The target was the bulb-type lectin domain of mannose-specific lectin 3 from Crocus vernus: RNVLFSSQVMYDNAQLATRDYSLVMRDDCNLVLTKGSKTNIVWESGTSGRGQHCFMRLGHSGELDITDDRLNTVFVSNTVGQEGDYVLILQINGQAVVYGPAVWST

The starting design was a 65-residue minibinder: MSLLEKLKKIFEEKGFKAYVWISDYKGKIRSNLIIIDMKTDGVIWIQIDEKGKIKIPADPPKKEI

The two are predicted to dock like this:
Amino acid sequence: RNVLFSSQVMYDNAQLATRDYSLVMRDDCNLVLTKGSKTNIVWESGTSGRGQHCFMRLGHSGELDITDDRLNTVFVSNTVGQEGDYVLILQINGQAVVYGPAVWST
Amino acid sequence: MSLLEKLKKIFEEKGFKAYVWISDYKGKIRSNLIIIDMKTDGVIWIQIDEKGKIKIPADPPKKEI
């Protein structure tokens, strides 16, 4: 599985995978993208240890957030678009990309 | 089997990755098909809205995390 739909969550070491890329919502509260092995981190949210039982969610604004079990927000992507349906895709090129309604610019 | 589920099977038989789902936001129920070309990262997203109208939700503005 290489997609996550808006309103879906990942937690407890759940992952998206494509080729040798893996995007994992680790149980240490860090969202981690690896290539080849679990130790080859190519991107991370940098939130290890910042909460308990953290979950990652793709919202209907296209924003990705990580929330702990006290409902504190520990990470936001700050990527806001129109309200609607969004899909996070882990691509074969190793990018995790959010698709959705048209964006606008300032 | 819905039209989008039939299309999903056809594209899967041709080697694409495809997903069908129902989305419900603010009481508006939409049917969705996404087709991913696993050779190029090309994406086609087809939606049937609550009024039965076929939409392509947007040209994909690629947003990375």

The site centred on a hydrophobic patch on the lectin's strands, comprising Val3, Phe5, Val87, Ile89 and Tyr99. Target loops supplied Glu83 and Asp85 on one flank and Asn2, Ile92 and Asn93 on another, while the binder's tail ran along the target strand from Gln95 to Tyr99. All structures and binding effects described here were predicted computationally, and none is an experimental finding.

Round 1, with the starting design as the incumbent, introduced p.Met38Tyr at a binder loop residue that rested against target Ile92. The modelled interface deteriorated, and the mutation was dropped. The tyrosine only grazed target Asn2, Thr18, Arg19 and Ile92, suggesting that a rigid ring settled there less easily than flexible methionine.

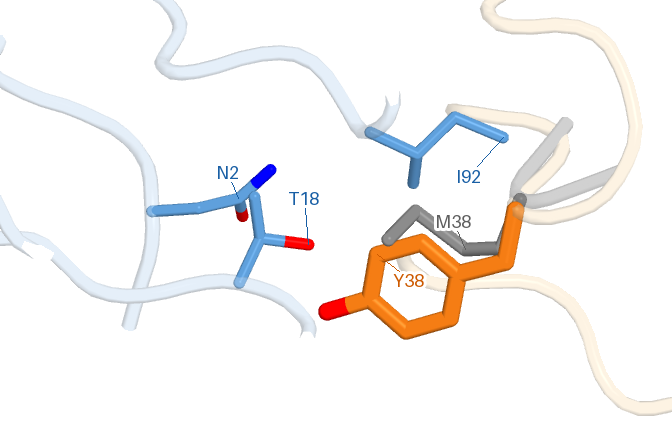
The p.Met38Tyr site with target Asn2, Thr18 and Ile92; close-ups show the old side chain gray, the new one orange and target residues blue. Dashes in these pictures mark polar contacts in a single prediction; the description keeps to bonds found in a majority of the models.

Round 2 combined p.Ile36Trp in strand 2 with p.Val43Tyr in strand 3. Both original residues touched target Ile89, and the valine also met Tyr99. The modelled interface deteriorated sharply. Neither new residue could be placed reliably, so crowding by two large rings was only a plausible guess.

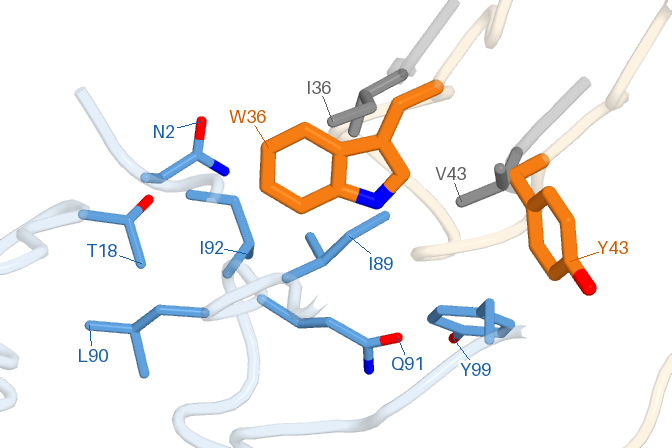
Mutations p.Ile36Trp and p.Val43Tyr, with target residues including Ile89, Ile92 and Tyr99.

In round 3, p.Lys17Glu changed a strand 1 residue lying against target Asn2, and p.Ala58Thr a loop residue against target Ala102. Together they made the modelled interface deteriorate. The threonine hydrogen-bonded to the backbone of target Gly100, but the glutamate found no stable partner, and binder Tyr19 lost its bond to the target's Asn2 backbone. Those losses may have outweighed the gain.

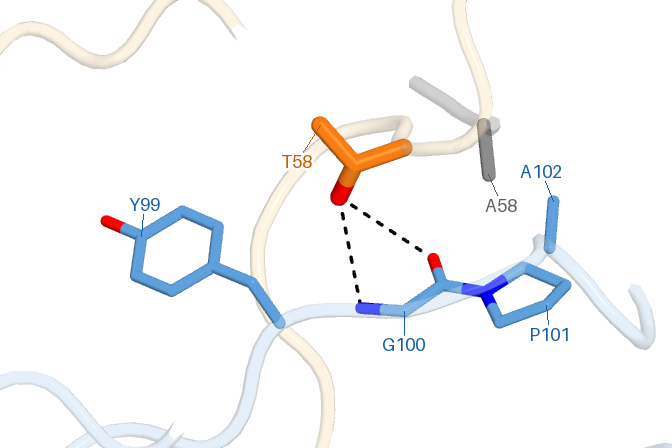
Mutation p.Ala58Thr beside the target stretch from Tyr99 to Ala102.

Round 4 paired p.Lys17Glu, again at the contact with target Asn2, with p.Gly42Ala, at a strand 3 position without a consistent partner. A large deterioration of the modelled interface followed. The glutamate now touched target Ile92 and bonded to its backbone, while the alanine stayed unengaged. Binder Tyr19 left target Phe5, and binder Lys26 lost its salt bridge to Glu83. Either mutation could have caused this rearrangement.

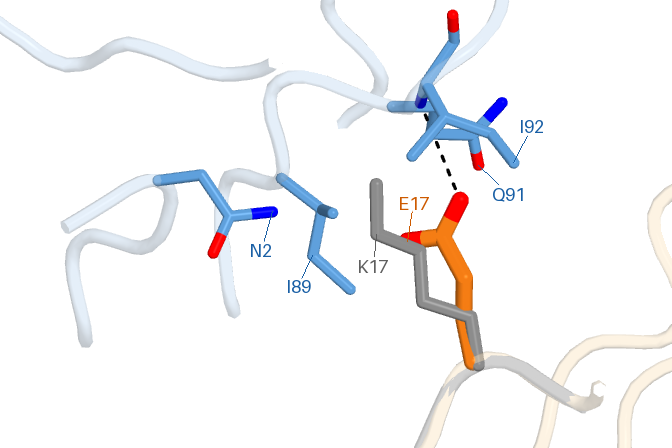
Mutation p.Lys17Glu with target Asn2, Ile89, Gln91 and Ile92, the old binder superposed on the new pose.

Round 5 tested p.Pro61Phe, in a binder loop where proline contacted target Val103. The modelled interface was essentially unchanged, so the incumbent stayed. Phenylalanine reached target Tyr86 and Val98 and formed a backbone hydrogen bond with the latter, but binder Lys63 lost its own bond to that residue. It looked like an even exchange.

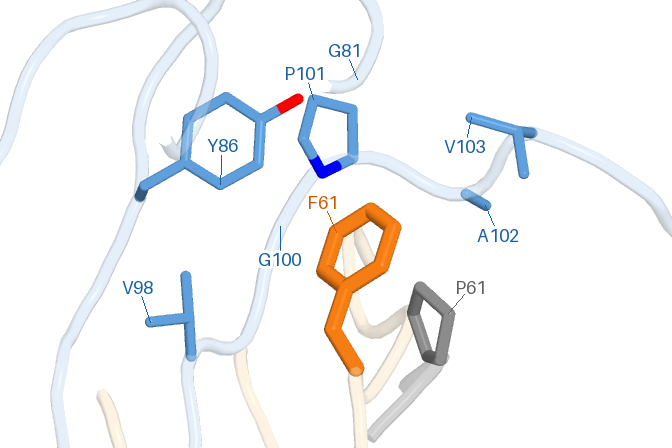
Mutation p.Pro61Phe among target residues including Tyr86, Val98 and Val103.

Two strand 2 mutations made up round 6: p.Arg30His, at a salt bridge with target Asp85, and p.Ile36Ser, at a contact with target Ile89. The modelled interface deteriorated greatly, and the pose shifted. Histidine hydrogen-bonded to target Asp85 and serine to Asn2. Losing hydrophobic cover over Ile89 seemed a likely cost, although it was not tested alone.

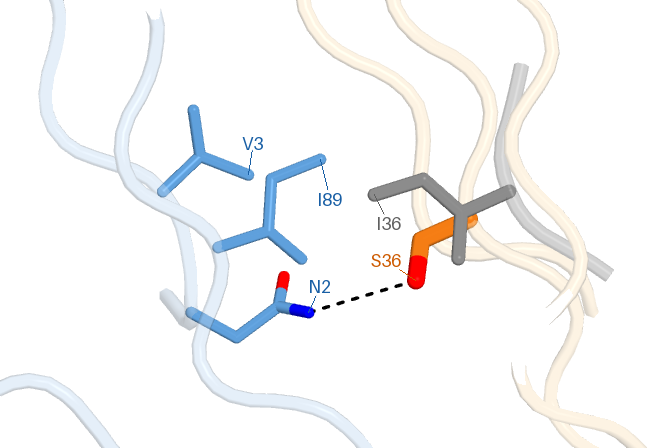
Mutation p.Ile36Ser with target Asn2, Val3 and Ile89.

Round 7 brought p.Met38Ser, beside target Ile92, and p.Glu64Lys, where the strand 5 glutamate hydrogen-bonded to target Gln95. Here the modelled interface deteriorated. Serine hardly reached target Arg19 and Ile92, and lysine lay against Gln95 without the hydrogen bond. Each mutation had given something up, so the blame could not yet be divided.

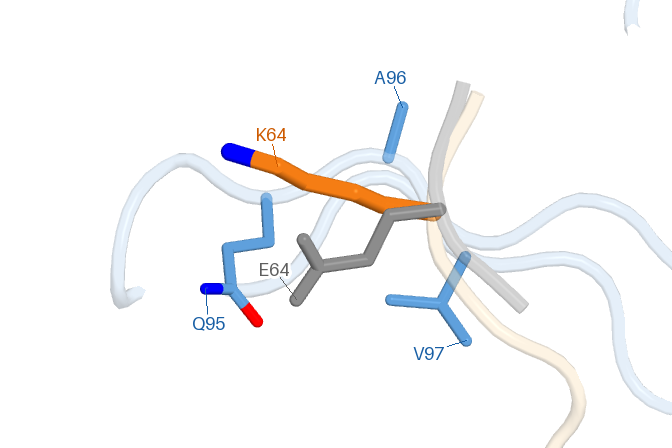
Mutation p.Glu64Lys alongside target Gln95, Ala96 and Val97.

In round 8, p.Arg30Asn replaced the arginine salt-bridged to target Asp85. The modelled interface held level, and the mutation was not adopted. Asparagine hydrogen-bonded to the same aspartate, which suggested that a neutral donor could do the work of a positive charge here.

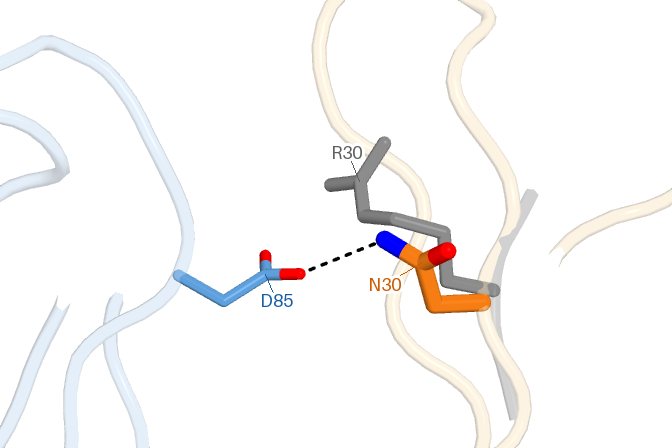
Mutation p.Arg30Asn and target Asp85.

Round 9 made p.Ile34Leu in strand 2, over target Val87. There was no appreciable change in the modelled interface, and the incumbent stood. Leucine kept that contact and added target Ile89, so the patch apparently accepted either aliphatic shape without rewarding the extra reach.

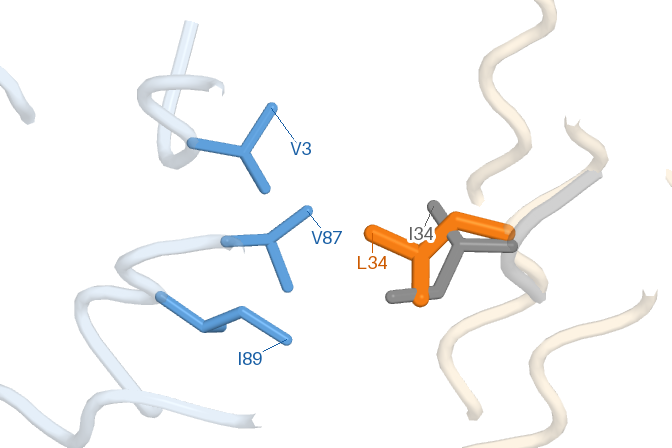
Mutation p.Ile34Leu with target Val3, Val87 and Ile89.

Round 10 applied p.Met38Ser alone, removing the methionine that lay on target Ile92. The modelled interface deteriorated. Serine again made only glancing contacts, while binder Lys17 lost target Asn2 and binder Trp21 lost target Val87. This mutation could therefore account for round 7 by itself. With tyrosine also disfavoured, methionine's combination of length and flexibility probably helped seat this edge.

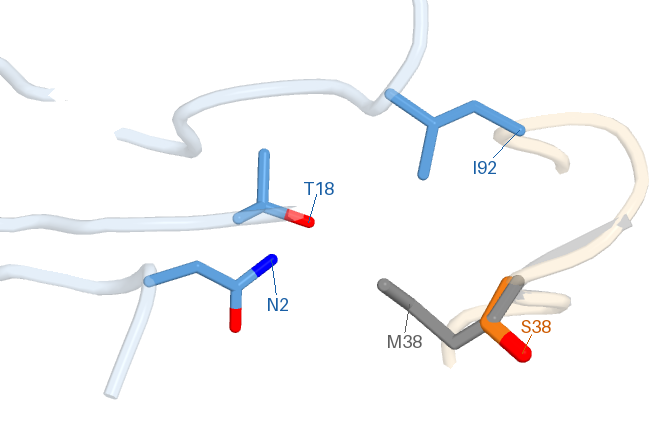
Mutation p.Met38Ser near target Asn2, Thr18 and Ile92.

The mutation in round 11 was p.Gln47Val, at a strand 3 residue hydrogen-bonded to target Asp85. It left the modelled interface about where it was and was not retained. Valine had no lasting contact, and binder Arg30 lost its salt bridge too. A new backbone bond between binder Pro61 and target Gly100 may have compensated.

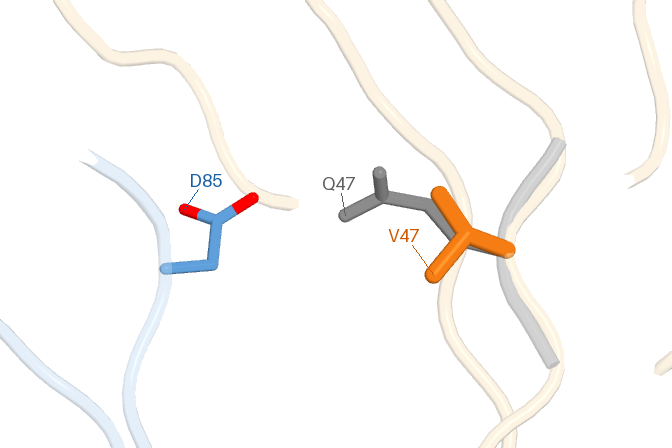
Mutation p.Gln47Val and target Asp85.

Round 12 joined p.Trp21Gln in strand 1 to p.Lys62Val in strand 5. The tryptophan had covered target Phe5 and Val87, and the lysine target Val97 and Tyr99. The modelled interface improved slightly, making this the incumbent. Glutamine kept only Phe5, and valine just brushed Val97. Elsewhere, binder Asn32 bonded to target Asp85 and binder Ile34 reached Phe5. The sparser contacts of the mutated residues did not explain the gain, and neither could be credited separately.

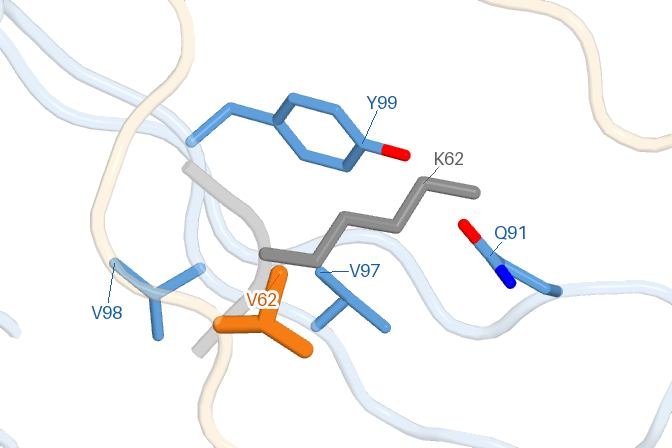
Mutation p.Lys62Val with target Gln91, Val97, Val98 and Tyr99.

Round 13 tried p.Tyr19Phe and p.Asp59Leu. The strand 1 tyrosine hydrogen-bonded to target Asn2 and lay over Val3 and Phe5, whereas the loop aspartate skimmed target Pro101 and Ala102. The modelled interface neither improved nor deteriorated noticeably, and the pair was set aside. Phenylalanine kept the ring contacts without the hydrogen bonds, leucine found target Tyr99, and binder Lys17 bonded to Asn2, perhaps making up for the missing hydroxyl.

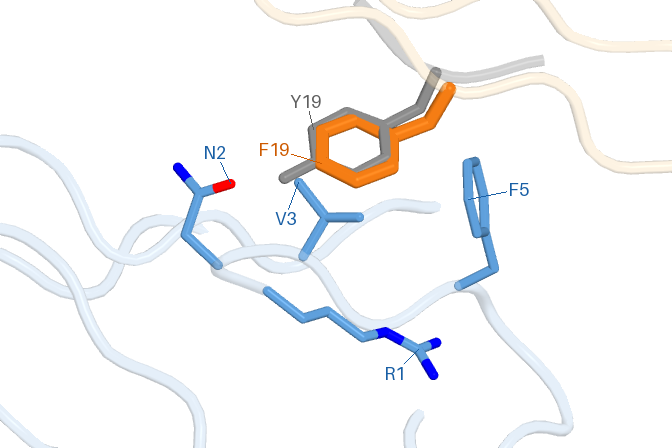
Mutation p.Tyr19Phe with target Arg1, Asn2, Val3 and Phe5.

In round 14, p.Gln21Trp reverted the glutamine touching target Phe5, and p.Lys63Met replaced a strand 5 lysine touching target Thr79. The modelled interface improved, and both entered the incumbent. Tryptophan again spanned target Phe5 and Val87, while methionine settled against target Leu64, Ser77 and Val98. Better hydrophobic burial at either position, or both, was the likely reason.

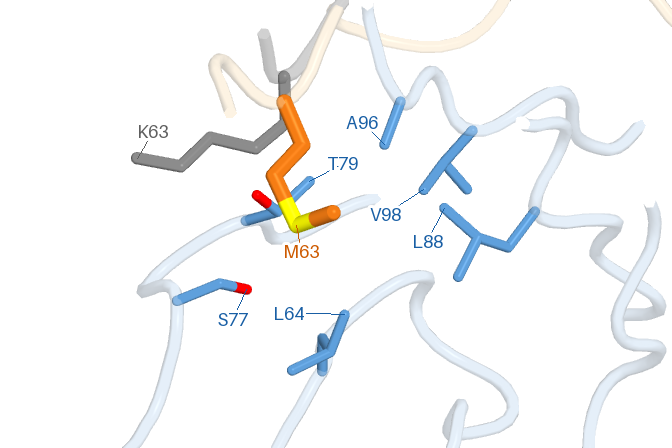
Mutation p.Lys63Met among target residues including Leu64, Ser77, Thr79 and Val98.

Round 15 turned to p.Asp41His. This strand 3 aspartate sat against target Gln91 and Ile92 and hydrogen-bonded to the backbone of Ile92 and Asn93. The modelled interface deteriorated severely. Histidine still touched that loop, but exchanged those bonds for a backbone hydrogen bond to Gln91, and binder Tyr19 came away from target Phe5. A compact carboxylate accepts bonds from backbone amides well, and the larger ring probably could not reproduce that anchor.

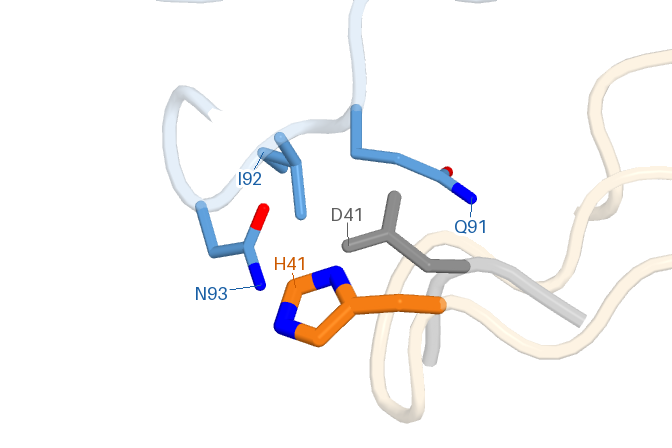
Mutation p.Asp41His with target Gln91, Ile92 and Asn93.

Round 16 combined p.Val43Ala, over target Ile89 and Tyr99, with p.Pro60Val, at a loop residue only marginally touching Tyr99. The result was a slight deterioration of the modelled interface. Alanine scarcely reached Ile89, the new valine had no regular partner, and binder Trp45 lost Tyr99. Underfilling the hydrophobic patch was a reasonable explanation, though removing the proline could have contributed.

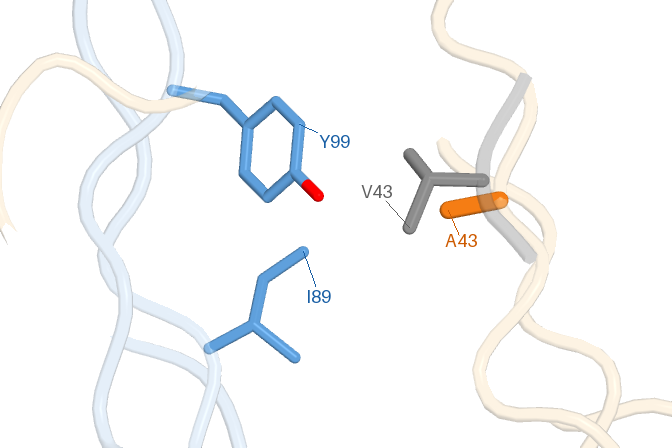
Mutation p.Val43Ala with target Ile89 and Tyr99.

Round 17 introduced p.Pro57Ile in strand 4, where proline had only fleeting contact with target Gly100, Pro101 and Ala102. With this single mutation the modelled interface improved, giving a new incumbent. Isoleucine rested against target Ala102, which binder Trp45 now also reached in place of Gly100. The longer, branched side chain probably completed a small hydrophobic cluster.

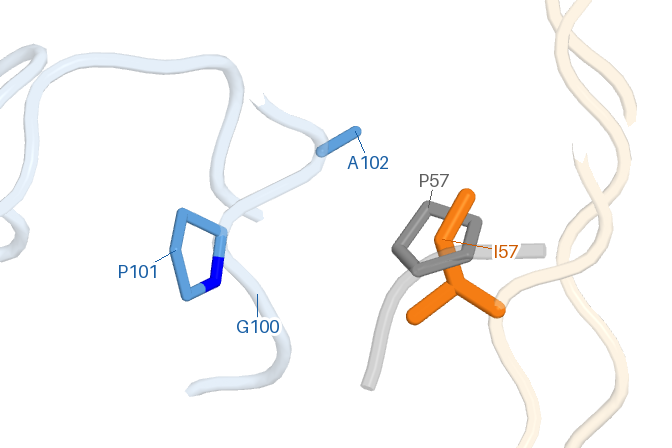
Mutation p.Pro57Ile beside target Gly100, Pro101 and Ala102.

In round 18, p.Lys17Glu and p.Ile57Ser altered residues touching target Asn2 and Ala102, respectively. The modelled interface deteriorated, and both were discarded. Glutamate hydrogen-bonded to Asn2 and serine still met Ala102, but binder Trp45 lost that alanine and binder Tyr19 lost its bond to the Asn2 backbone. The small polar serine may have loosened the cluster, although every design carrying this glutamate had also fallen behind.

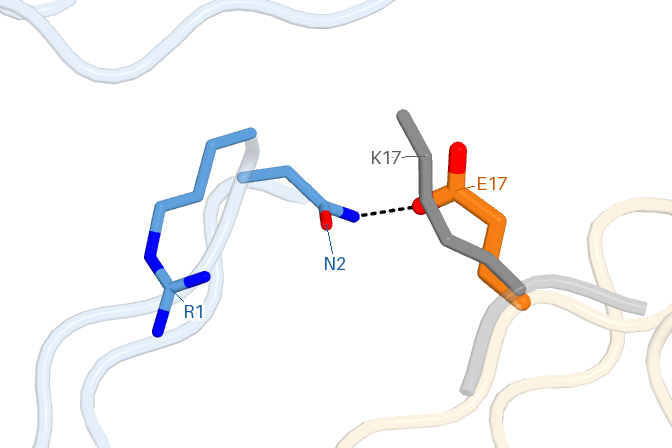
Mutation p.Lys17Glu with target Arg1 and Asn2.

Round 19 paired p.Lys26Asp, at the loop lysine salt-bridged to target Glu83, with p.Gln47Arg, at the glutamine that bonded to target Asp85 and touched Ala102. Relative to the incumbent, the modelled interface deteriorated. Arginine formed a salt bridge with Asp85, but the new aspartate was left without a partner, and binder Tyr25 lost its hydrogen bond to Glu83. Placing negative charge near an acidic flank plausibly cost more than the new bridge returned.

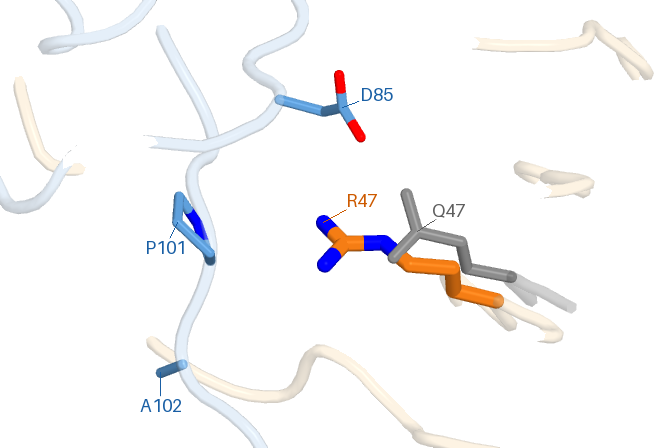
Mutation p.Gln47Arg with target Asp85, Pro101 and Ala102.

The best design was the incumbent from round 17, differing from the start by p.Pro57Ile, p.Lys62Val and p.Lys63Met. Its modelled interface was greatly improved over the starting one and was predicted with confidence. Its sequence was: MSLLEKLKKIFEEKGFKAYVWISDYKGKIRSNLIIIDMKTDGVIWIQIDEKGKIKIIADPPVMEI

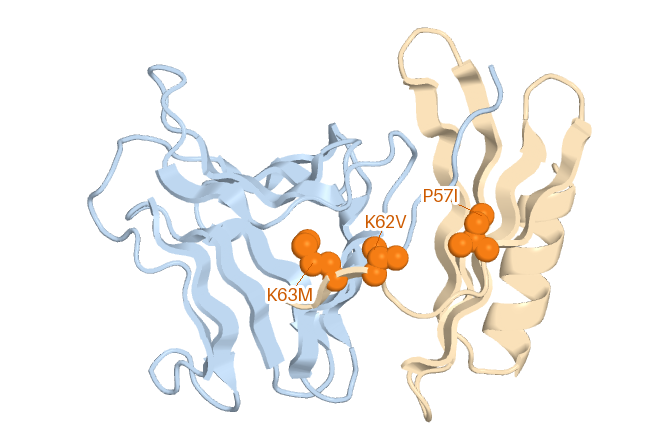
The whole final complex, with the target pale blue, the binder pale orange and side chains that differ from the start as orange spheres.

The predictions favoured a binder that covered the lectin's hydrophobic patch with aromatic residues at positions 19, 21 and 45 and medium-sized aliphatic ones at 34, 36 and 43. At the edges, they favoured binder Asp41 against the backbone of target Ile92 and Asn93, and hydrogen-bond donors or positive groups facing target Glu83 and Asp85, with some latitude at binder positions 30 and 47. The improved designs carried more hydrophobic side chains toward the C terminus. In the final model, binder Ile57 met target Ala102, binder Val62 met target Val80, Val98 and Gly100, and binder Met63 met target Ser77, Asn78 and Val98, while the tail paired its backbone with target Ala96 and Val98.

The predictions argued against histidine at binder position 41, and against serine or tyrosine at 38, even though Met38 was not among the final model's firm contacts. Less certainly, because these mutations came in pairs, they disfavoured acidic residues at 17 and 26, serine at 57, and much larger or smaller side chains at 36 and 43. A new hydrogen bond or salt bridge seldom helped the modelled interface when established contacts were lost along the way.